# Nanobody mutations against a Clostridium MobA-like NTP transferase domain-containing protein

Target sequence: MLIKKTAIILCGGKSSKGYKNKAFLRIGEKNFLDIIIEKISNFDEIIISCSNKKIFSNYSGISKIVEDDIQDIGPISGMYKSLNESRNSKVLMLSSDMPLVREEYIKKLGIYEFDEDALITFTNGSSQPLCGVYDKKVNNIIRSLIENKNYSVKELLKYISVRYIFPKESTFFRDVNNLEDYIDICSKSMQMKEIRNNSCFIVR

Starting nanobody: QVQLQESGGGLVQAGGSLRLSCAASGSVSRLAWTTWYRQAPGKQREWVATMLARGQKLYASSVEGRFTLSRDNAKNTVYLQMNSLKPEDTAVYYCNLDQRGKDYWGQGTQVTVSS

Structure prediction before any mutation:
């Protein structure tokens, strides 16, 4: 089923412990970006937001690549530029740091109808502004935030109307910065019995 | 600067009610988010409910239908009305205020629900 929305993957950040782009960290045979792209393959448009489009050139056949060269203000800059490039008014916003968000949940976000400015994941007392759907008109407010040197995507949510959606489990919305984070998340999931279909394995 | 004071805790029998207050003093933004958390001995802190800037109220599934947020803007106070209390609601309840990129915490108030 085709989802008539744009999906944007924010790949602009460096790993906190290295020089590699976090989107290319691996879980098994696949990197984070490949894992996420599989989950959004039914969206009408796929945009990769990044700081260096050359390292994402292999993805130009399946996605538009939007380069954002503003440094040190965080994901809000990539969000601003990529929303402006979206051909759909409703836009799924995903961080490459969350490769474990379930495909069924992403599809739920994709088909959910709402009148608010955004549909945002809320789990364990925290909003997840980089796991949600925005009306691209919020870019006017994003521009004002950037102009006033307020670079917090969480602060954006305080200025717009938001519908919050609550997933059953919070563990799949944690940032994954390295193999240790992945193993920690998988270990907590494995405390549940019958983890036969788990994607949790050690990359060797 | 903001200071928070929780109050309204105490001992109550199962099925009873309590109303917690989170009173804020100082420079409180109208865009602030106020959140209740609770922590039982030996357990991790658990989200209970959040009052958002525009008056939206979000509840953890464990308390939805039993707990109700309200706000008195004149007093800069957020209330948590707790009805149909259960022994598993026993915890220290903490108020958090999030404004202008900063978190403010109160000292907590004890709620004990006896069977």
């Amino acid at each position: 089923m085709l989802i008539k929305k744009t999906a944007i993957i924010l790949c602009g950040g460096k790993s906190s412990k290295g020089y590699k782009n976090k989107a290319f960290l691996r879980i098994g045979e696949k990197n984070f970006l490949d894992i996420i792209i599989e989950k959004i393959s039914n969206f009408d448009e796929i945009i990769i937001s990044c700081s260096n489009k050359k390292i994402f050139s292999n993805y130009s056949g399946i996605s538009k690549i939007v380069e954002d060269d503003i440094q040190d203000i965080g994901p809000i800059s990539g969000m601003y530029k990529s929303l402006n490039e979206s051909r759909n008014s409703k836009v799924l916003m995903l961080s490459s740091d969350m490769p474990l968000v379930r495909e069924e949940y992403i599809k739920k976000l994709g088909i959910y109808e709402f009148d608010e400015d955004a549909l945002i994941t809320f789990t364990n007392g925290s909003s997840q502004p980089l796991c949600g759907v925005y009306d691209k008109k919020v870019n006017n407010i994003i521009r004002s935030l950037i102009e006033n040197k307020n670079y917090s995507v969480k602060e954006l949510l305080k200025y717009i109307s938001v519908r919050y959606i609550f997933p059953k489990e919070s563990t799949f919305f944690r940032d994954v910065n390295n193999l240790e984070d992945y193993i920690d998340i998988c270990s907590k999931s494995m405390q549940m019995k019958e983890i036969r279909n788990n994607s949790c394995f050690i990359v060797r | 600067q903001v200071q928070l004071q929780e109050s309204g805790g105490g001992l109550v029998q199962a099925g009873g009610s309590l109303r917690l207050s989170c009173a804020a003093s100082g420079s409180v933004s109208r865009l602030a988010w106020t959140t209740w958390y609770r922590q039982a001995p030996g357990k991790q802190r658990e989200w209970v409910a959040t009052m958002l800037a525009r008056g939206q109220k979000l509840y953890a599934s464990s308390v939805e239908g039993r707990f109700t947020l309200s706000r008195d803007n004149a007093k800069n106070t957020v209330y948590l009305q707790m009805n149909s209390l259960k022994p598993e609601d026993t915890a220290v309840y903490y108020c958090n205020l999030d404004q202008r990129g900063k978190d403010y915490w109160g000292q907590g108030t004890q709620v004990t629900v006896s069977s």

The site on this Clostridium protein includes strand residues Phe122, Val162 and Tyr164, nearby Phe166, a loop spanning Asn124 to Ser127, and a helical stretch carrying Lys154, Glu155 and Lys158. Numbering is sequential along each chain, without an antibody numbering scheme.

All structures and binding effects are computed, not measured, and may be mistaken. Each candidate is made from, and compared with, the reference: the best design so far, initially the starting nanobody.

## Trp33 to Glu

With Trp33 to Glu in the binder's CDR1, predicted affinity falls far below the reference. The indole lies against target Ser127, Lys154, Leu157 and Lys158, and the candidate has no reliable pose. In this background, a carboxylate apparently cannot replace that broad contact.

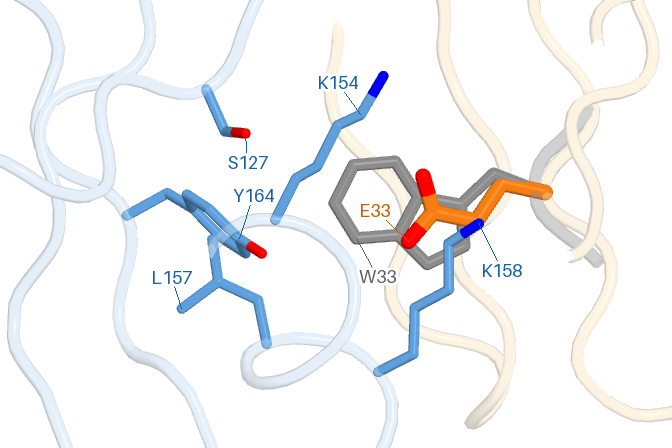
Trp33 to Glu, overlaid on the earlier pose near target Ser127, Lys154, Leu157 and Lys158, with the old side chain gray, the new orange and the target blue. The close-ups each come from a single predicted structure, whose polar contacts are dashed; the text counts only contacts that most of the models share.

## Ala53 to Thr, Gly55 to Asp, Arg100 to Gly

Combining Ala53 to Thr and Gly55 to Asp in CDR2 with Arg100 to Gly in CDR3, the candidate comes out far behind in predicted affinity. Binder Ala53 only grazes target Lys158, Arg100 grazes target Glu155, and Gly55 has no lasting contact. Such light contacts do not explain the loss, and the new pose is uncertain.

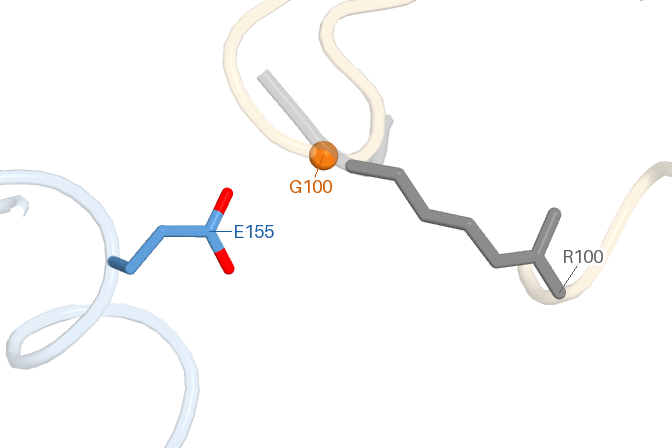
Arg100 to Gly beside target Glu155.

## Leu58 to Phe

After Leu58 to Phe in CDR2, the binder is predicted to hold on far more loosely. Leucine sits against target Phe122, Tyr164 and Phe166. Another ring seems chemically suitable, but no dependable pose emerges, so its bulk may not fit this version of the interface.

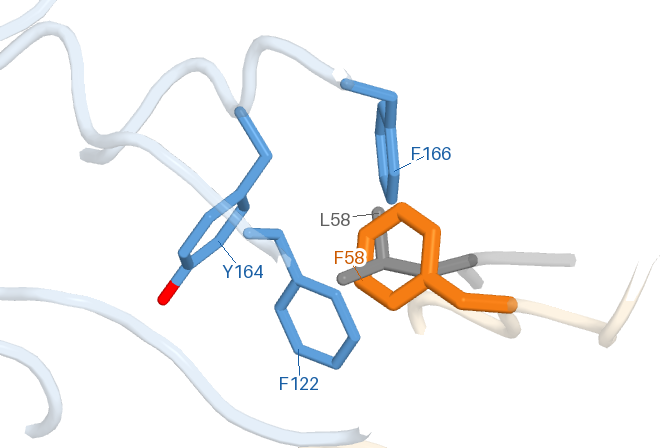
Leu58 to Phe among target Phe122, Tyr164 and Phe166.

## Arg54 to Gln

The CDR2 mutation Arg54 to Gln gives a weaker predicted binder. Arginine hydrogen-bonds to the target backbone at Tyr159 and Ile160. Shorter, neutral glutamine may struggle to replace those bonds here, though its placement is unresolved.

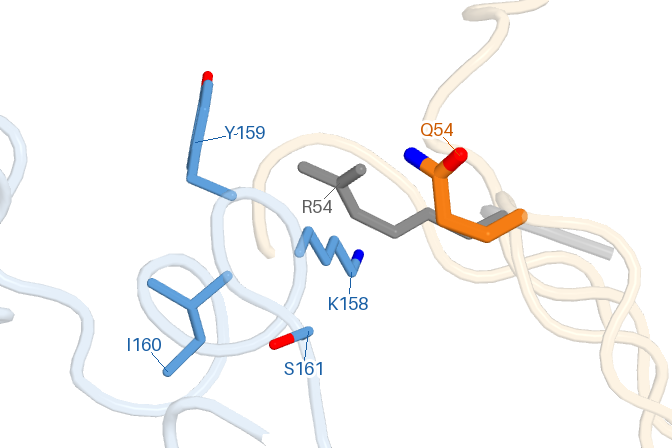
Arg54 to Gln near target Lys158, Tyr159 and Ile160.

## Arg30 to Ser, Leu52 to Ala, Asp103 to Asn

Together, Arg30 to Ser (CDR1), Leu52 to Ala (CDR2) and Asp103 to Asn (CDR3) hurt predicted binding. Only Leu52 has a steady contact, with target Tyr164. Losing that hydrophobic cover is a plausible cause, but the mutations are not separated and the pose is uncertain.

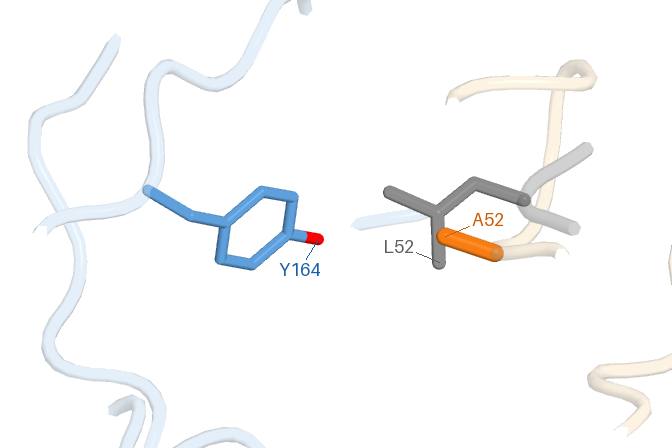
Leu52 to Ala beside target Tyr164.

## Arg100 to Asp

Arg100 to Asp in CDR3 is predicted to be on par with the reference. Arginine merely brushes target Glu155, and aspartate puts a like charge nearby with no evident penalty. Charge seems to matter little here, and the reference stands.

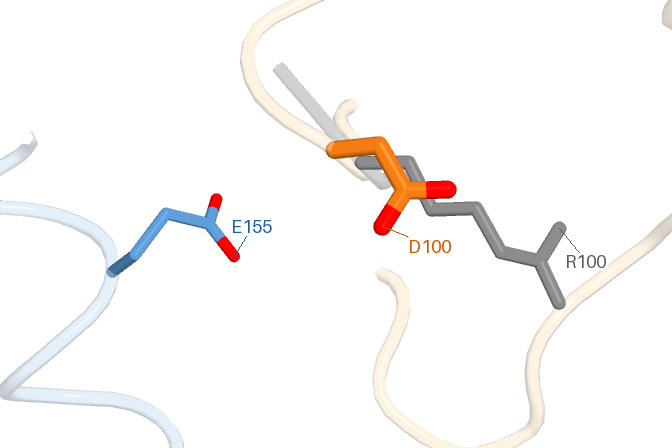
Arg100 to Asp beside target Glu155.

## Gln56 to Met

With Gln56 to Met in CDR2, predicted affinity decreases. Glutamine rests on target Tyr164 and hydrogen-bonds to the backbone of target Val162. Methionine lacks the amide for that bond, which may explain the loss; it yields no trustworthy pose.

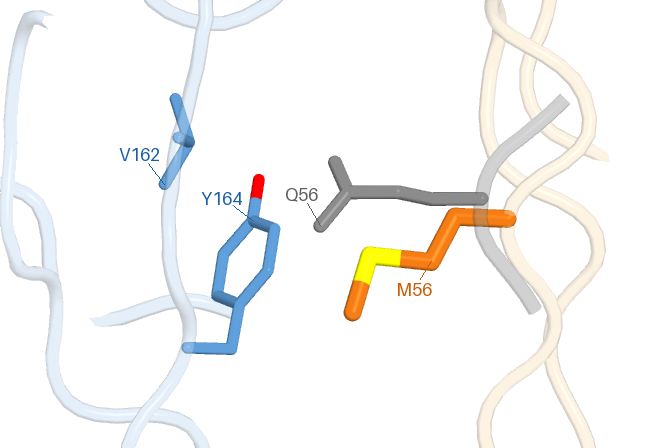
Gln56 to Met near target Val162 and Tyr164.

## Trp33 to Glu, Arg54 to Gln, Leu58 to Phe

Combining Trp33 to Glu, Arg54 to Gln and Leu58 to Phe, the candidate comes out ahead in predicted affinity and becomes the reference.

Binder Glu33 retains only tryptophan's contact with target Lys158. Gln54 bonds to the target backbone at Lys158 and Ile160, and Phe58 meets the same aromatic cluster as leucine. Binder Thr50 gains contact with target Phe122 and a bond to the Gly125 backbone. Binder Leu31 gains a backbone bond to target Lys158, while Asp98 loses its salt bridge to that lysine.

Each mutation loses on its own, so the gain belongs to the combination, perhaps because it lets the binder seat differently.

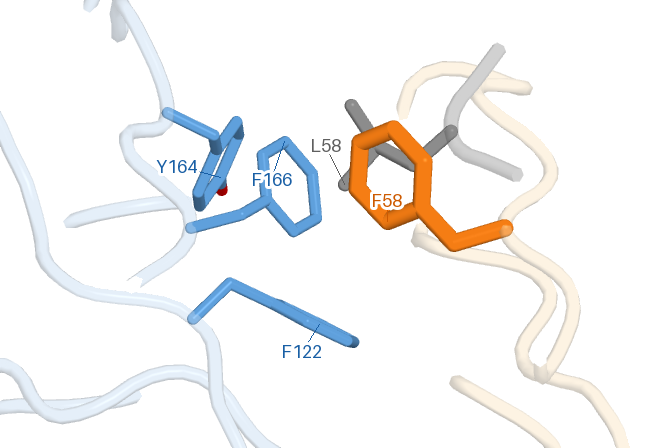
Leu58 to Phe with target Phe122, Tyr164 and Phe166.

## Thr35 to Pro

After Thr35 to Pro at the end of CDR1, the binder is predicted to hold on far more tightly, and this candidate becomes the reference.

Either residue only skims target Gly125, but the surroundings change. Binder Glu33 leaves target Lys158 and hydrogen-bonds to the side chain and backbone of target Ser127. Binder Arg30 takes over the backbone bond to Lys158 from Leu31, which also leaves target Tyr159. Proline restricts backbone geometry, so it plausibly acts by repositioning CDR1.

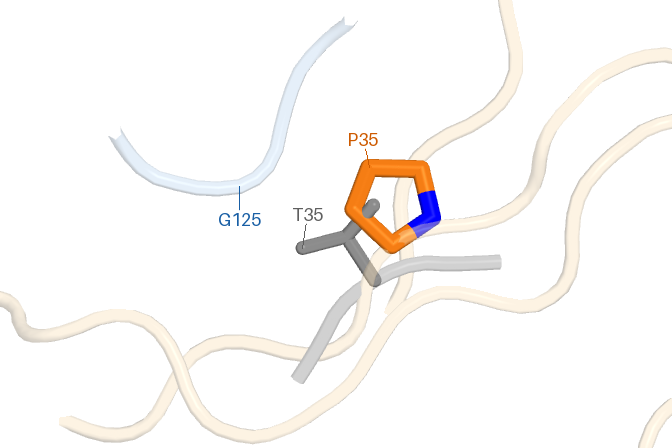
Thr35 to Pro beside target Gly125.

## Leu52 to Phe, Ala53 to Gly, Asp98 to Ser

With Leu52 to Phe and Ala53 to Gly in CDR2, plus Asp98 to Ser in CDR3, the candidate is probably the weaker binder. Phe52 keeps leucine's contacts with target Phe122 and Tyr164. Glycine loses alanine's contact with target Lys158. Serine gives up aspartate's bond to target Ser152 and only brushes target Lys154 and Glu155. Either loss could contribute.

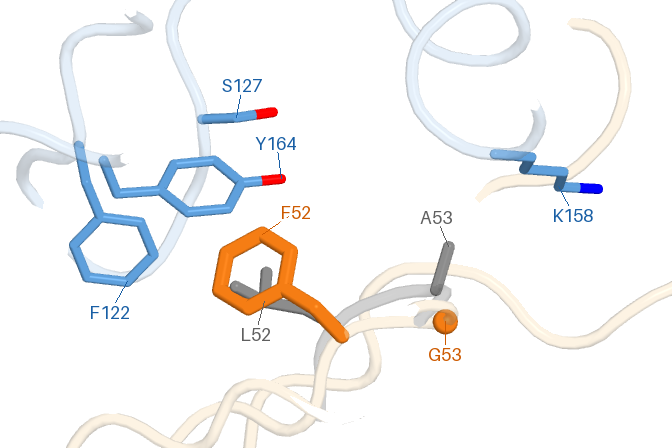
Leu52 to Phe and Ala53 to Gly near target Phe122, Lys158 and Tyr164.

## Ala32 to Val, Leu52 to Arg, Gly101 to Ser

Ala32 to Val (CDR1), Leu52 to Arg (CDR2) and Gly101 to Ser (CDR3) together hurt predicted binding badly. Binder Ala32 sits against target Lys158, Leu52 against target Phe122 and Tyr164, and Gly101 lightly against target Ser152. Crowding, or a charge on the aromatic patch, could be responsible, but no reliable pose distinguishes these explanations.

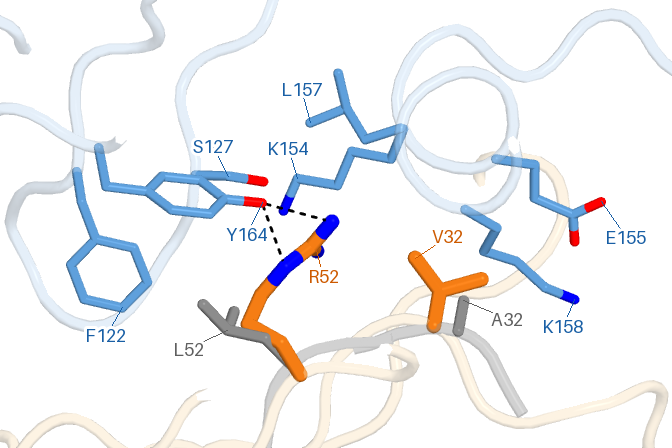
Leu52 to Arg and Ala32 to Val near target Phe122, Lys158 and Tyr164.

## Arg100 to Asp in the Pro35 background

Arg100 to Asp is likely on par with the present reference, which stays. Binder Arg100 now bonds to the target backbone at Asn148 and Lys149, lies against Asn150, and bonds through its own backbone to Glu155. Aspartate just skirts target Asn150 and Ser152. Meanwhile, binder Asp98 gains a salt bridge with target Lys154 and escapes the like charge of Glu155, possibly offsetting the losses.

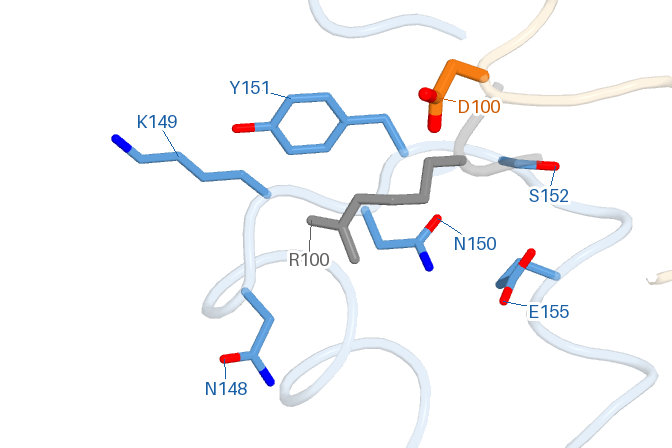
Arg100 to Asp near target Asn148, Lys149, Asn150, Ser152 and Glu155.

## Glu33 to His, Leu52 to Val, Gln56 to Phe

With Glu33 to His in CDR1, and Leu52 to Val and Gln56 to Phe in CDR2, predicted affinity drops sharply. Binder Glu33 bonds to target Ser127 and forms a salt bridge with target Lys154, a pairing histidine cannot supply. Valine may not reach target Phe122 and Tyr164, while Gln56 now hardly meets target Val162 or Tyr164. The pose is unresolved, and no single mutation can be blamed.

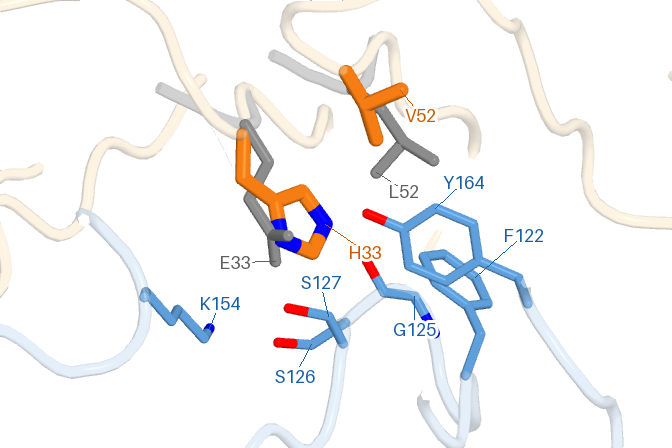
Glu33 to His and Leu52 to Val, overlaid on the earlier pose near target Phe122, Ser127, Lys154 and Tyr164.

## Asp98 to Glu

The Asp98 to Glu candidate comes out ahead in predicted affinity and becomes the reference. Both CDR3 acids bond to target Ser152, rest on Lys154 and sit near the like-charged Glu155. The new contact is elsewhere, a hydrogen bond from binder Ser29 to target Lys158. The longer side chain may let the binder settle better, though local contacts do not show how.

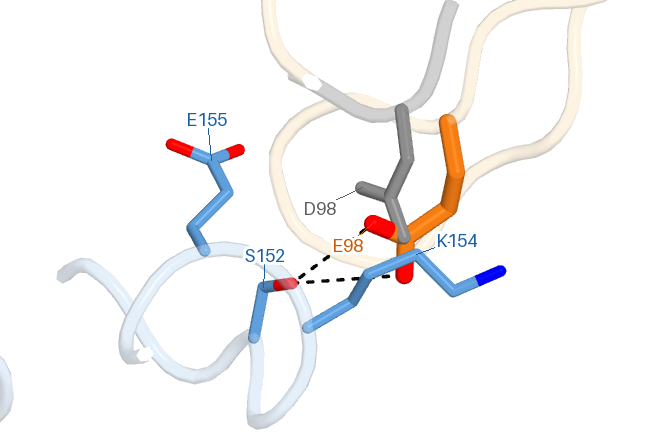
Asp98 to Glu with target Ser152, Lys154 and Glu155.

## Arg30 to Tyr, Glu33 to Arg, Glu98 to Pro

After Arg30 to Tyr and Glu33 to Arg in CDR1, plus Glu98 to Pro in CDR3, the binder is predicted to hold on far more loosely. Binder Arg30 hydrogen-bonds with target Lys158, and both glutamates contact target Lys154. Removing both acids and adding a positive charge beside that lysine is plausibly costly, although the pose is uncertain and the effects are not separated.

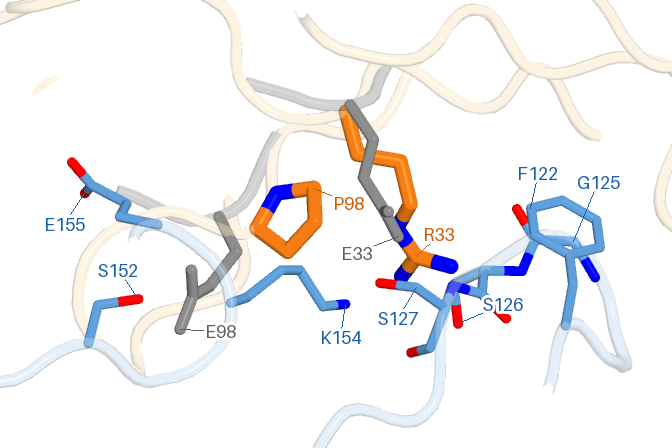
Glu33 to Arg and Glu98 to Pro, overlaid on the earlier pose near target Ser127, Ser152 and Lys154.

## Glu98 to Trp

Glu98 to Trp in CDR3 probably makes a much weaker binder. Tryptophan rests against target Ser152 and Lys154 but loses the hydrogen bond to Ser152. Binder Ser29 loses its bond to target Lys158, Arg30 loses its bond to that residue's backbone, and Glu33 no longer lies snugly against target Ser127. The bulky ring may push CDR1 out of position.

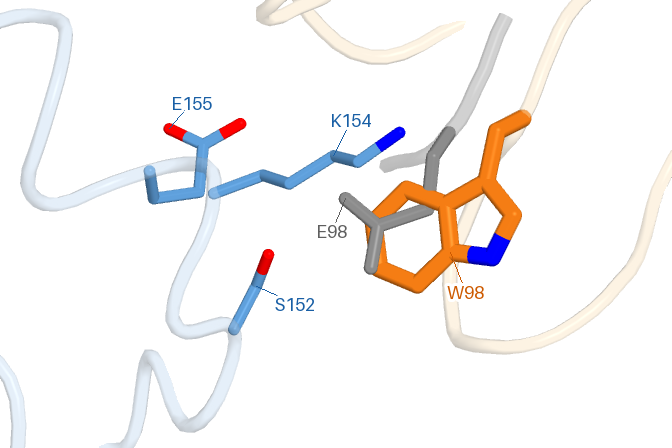
Glu98 to Trp with target Ser152, Lys154 and Glu155.

## What this target wants from a binder

The best design carries Trp33 to Glu, Thr35 to Pro, Arg54 to Gln, Leu58 to Phe and Asp98 to Glu. Its modelled interface is confident, and it is predicted to bind far better than the start.

Final nanobody: QVQLQESGGGLVQAGGSLRLSCAASGSVSRLAETPWYRQAPGKQREWVATMLAQGQKFYASSVEGRFTLSRDNAKNTVYLQMNSLKPEDTAVYYCNLEQRGKDYWGQGTQVTVSS

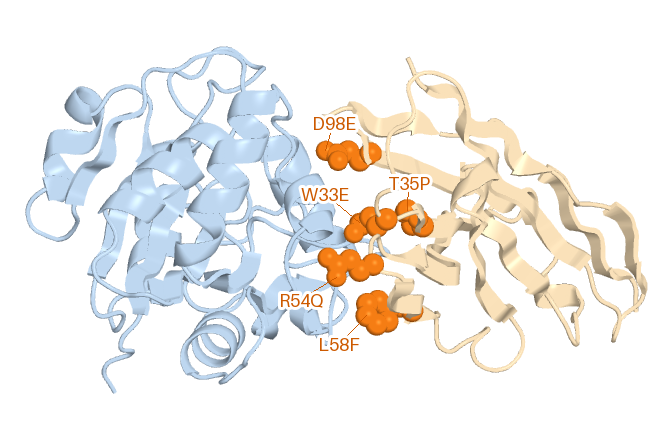
The final complex, with the target pale blue, the binder pale orange and side chains that differ from the start as orange spheres.

The predictions favor hydrophobic cover over target Phe122, Tyr164 and Phe166, supplied by binder Trp47, Thr50, Leu52 and Phe58. Around target Lys154 they favor acids: binder Glu33 forms the salt bridge and bonds to Ser127, while Glu98 bonds to Ser152. Binder Pro35 brings the largest single gain, apparently through loop shape.

Target Lys158 is met by hydrogen bonds from binder Ser29, Arg30 and Gln54 and by the small side chains of Ala32 and Ala53. Binder position 100 accepts either arginine or aspartate.

The predictions disfavor tryptophan at binder position 98 and, in the starting background, methionine at 56. More tentatively, since these mutations come in groups, they discourage replacing Leu52 or putting histidine or arginine at 33. Glu33, Gln54 and Phe58 are best carried as a set, because each alone lowers the starting design's predicted affinity.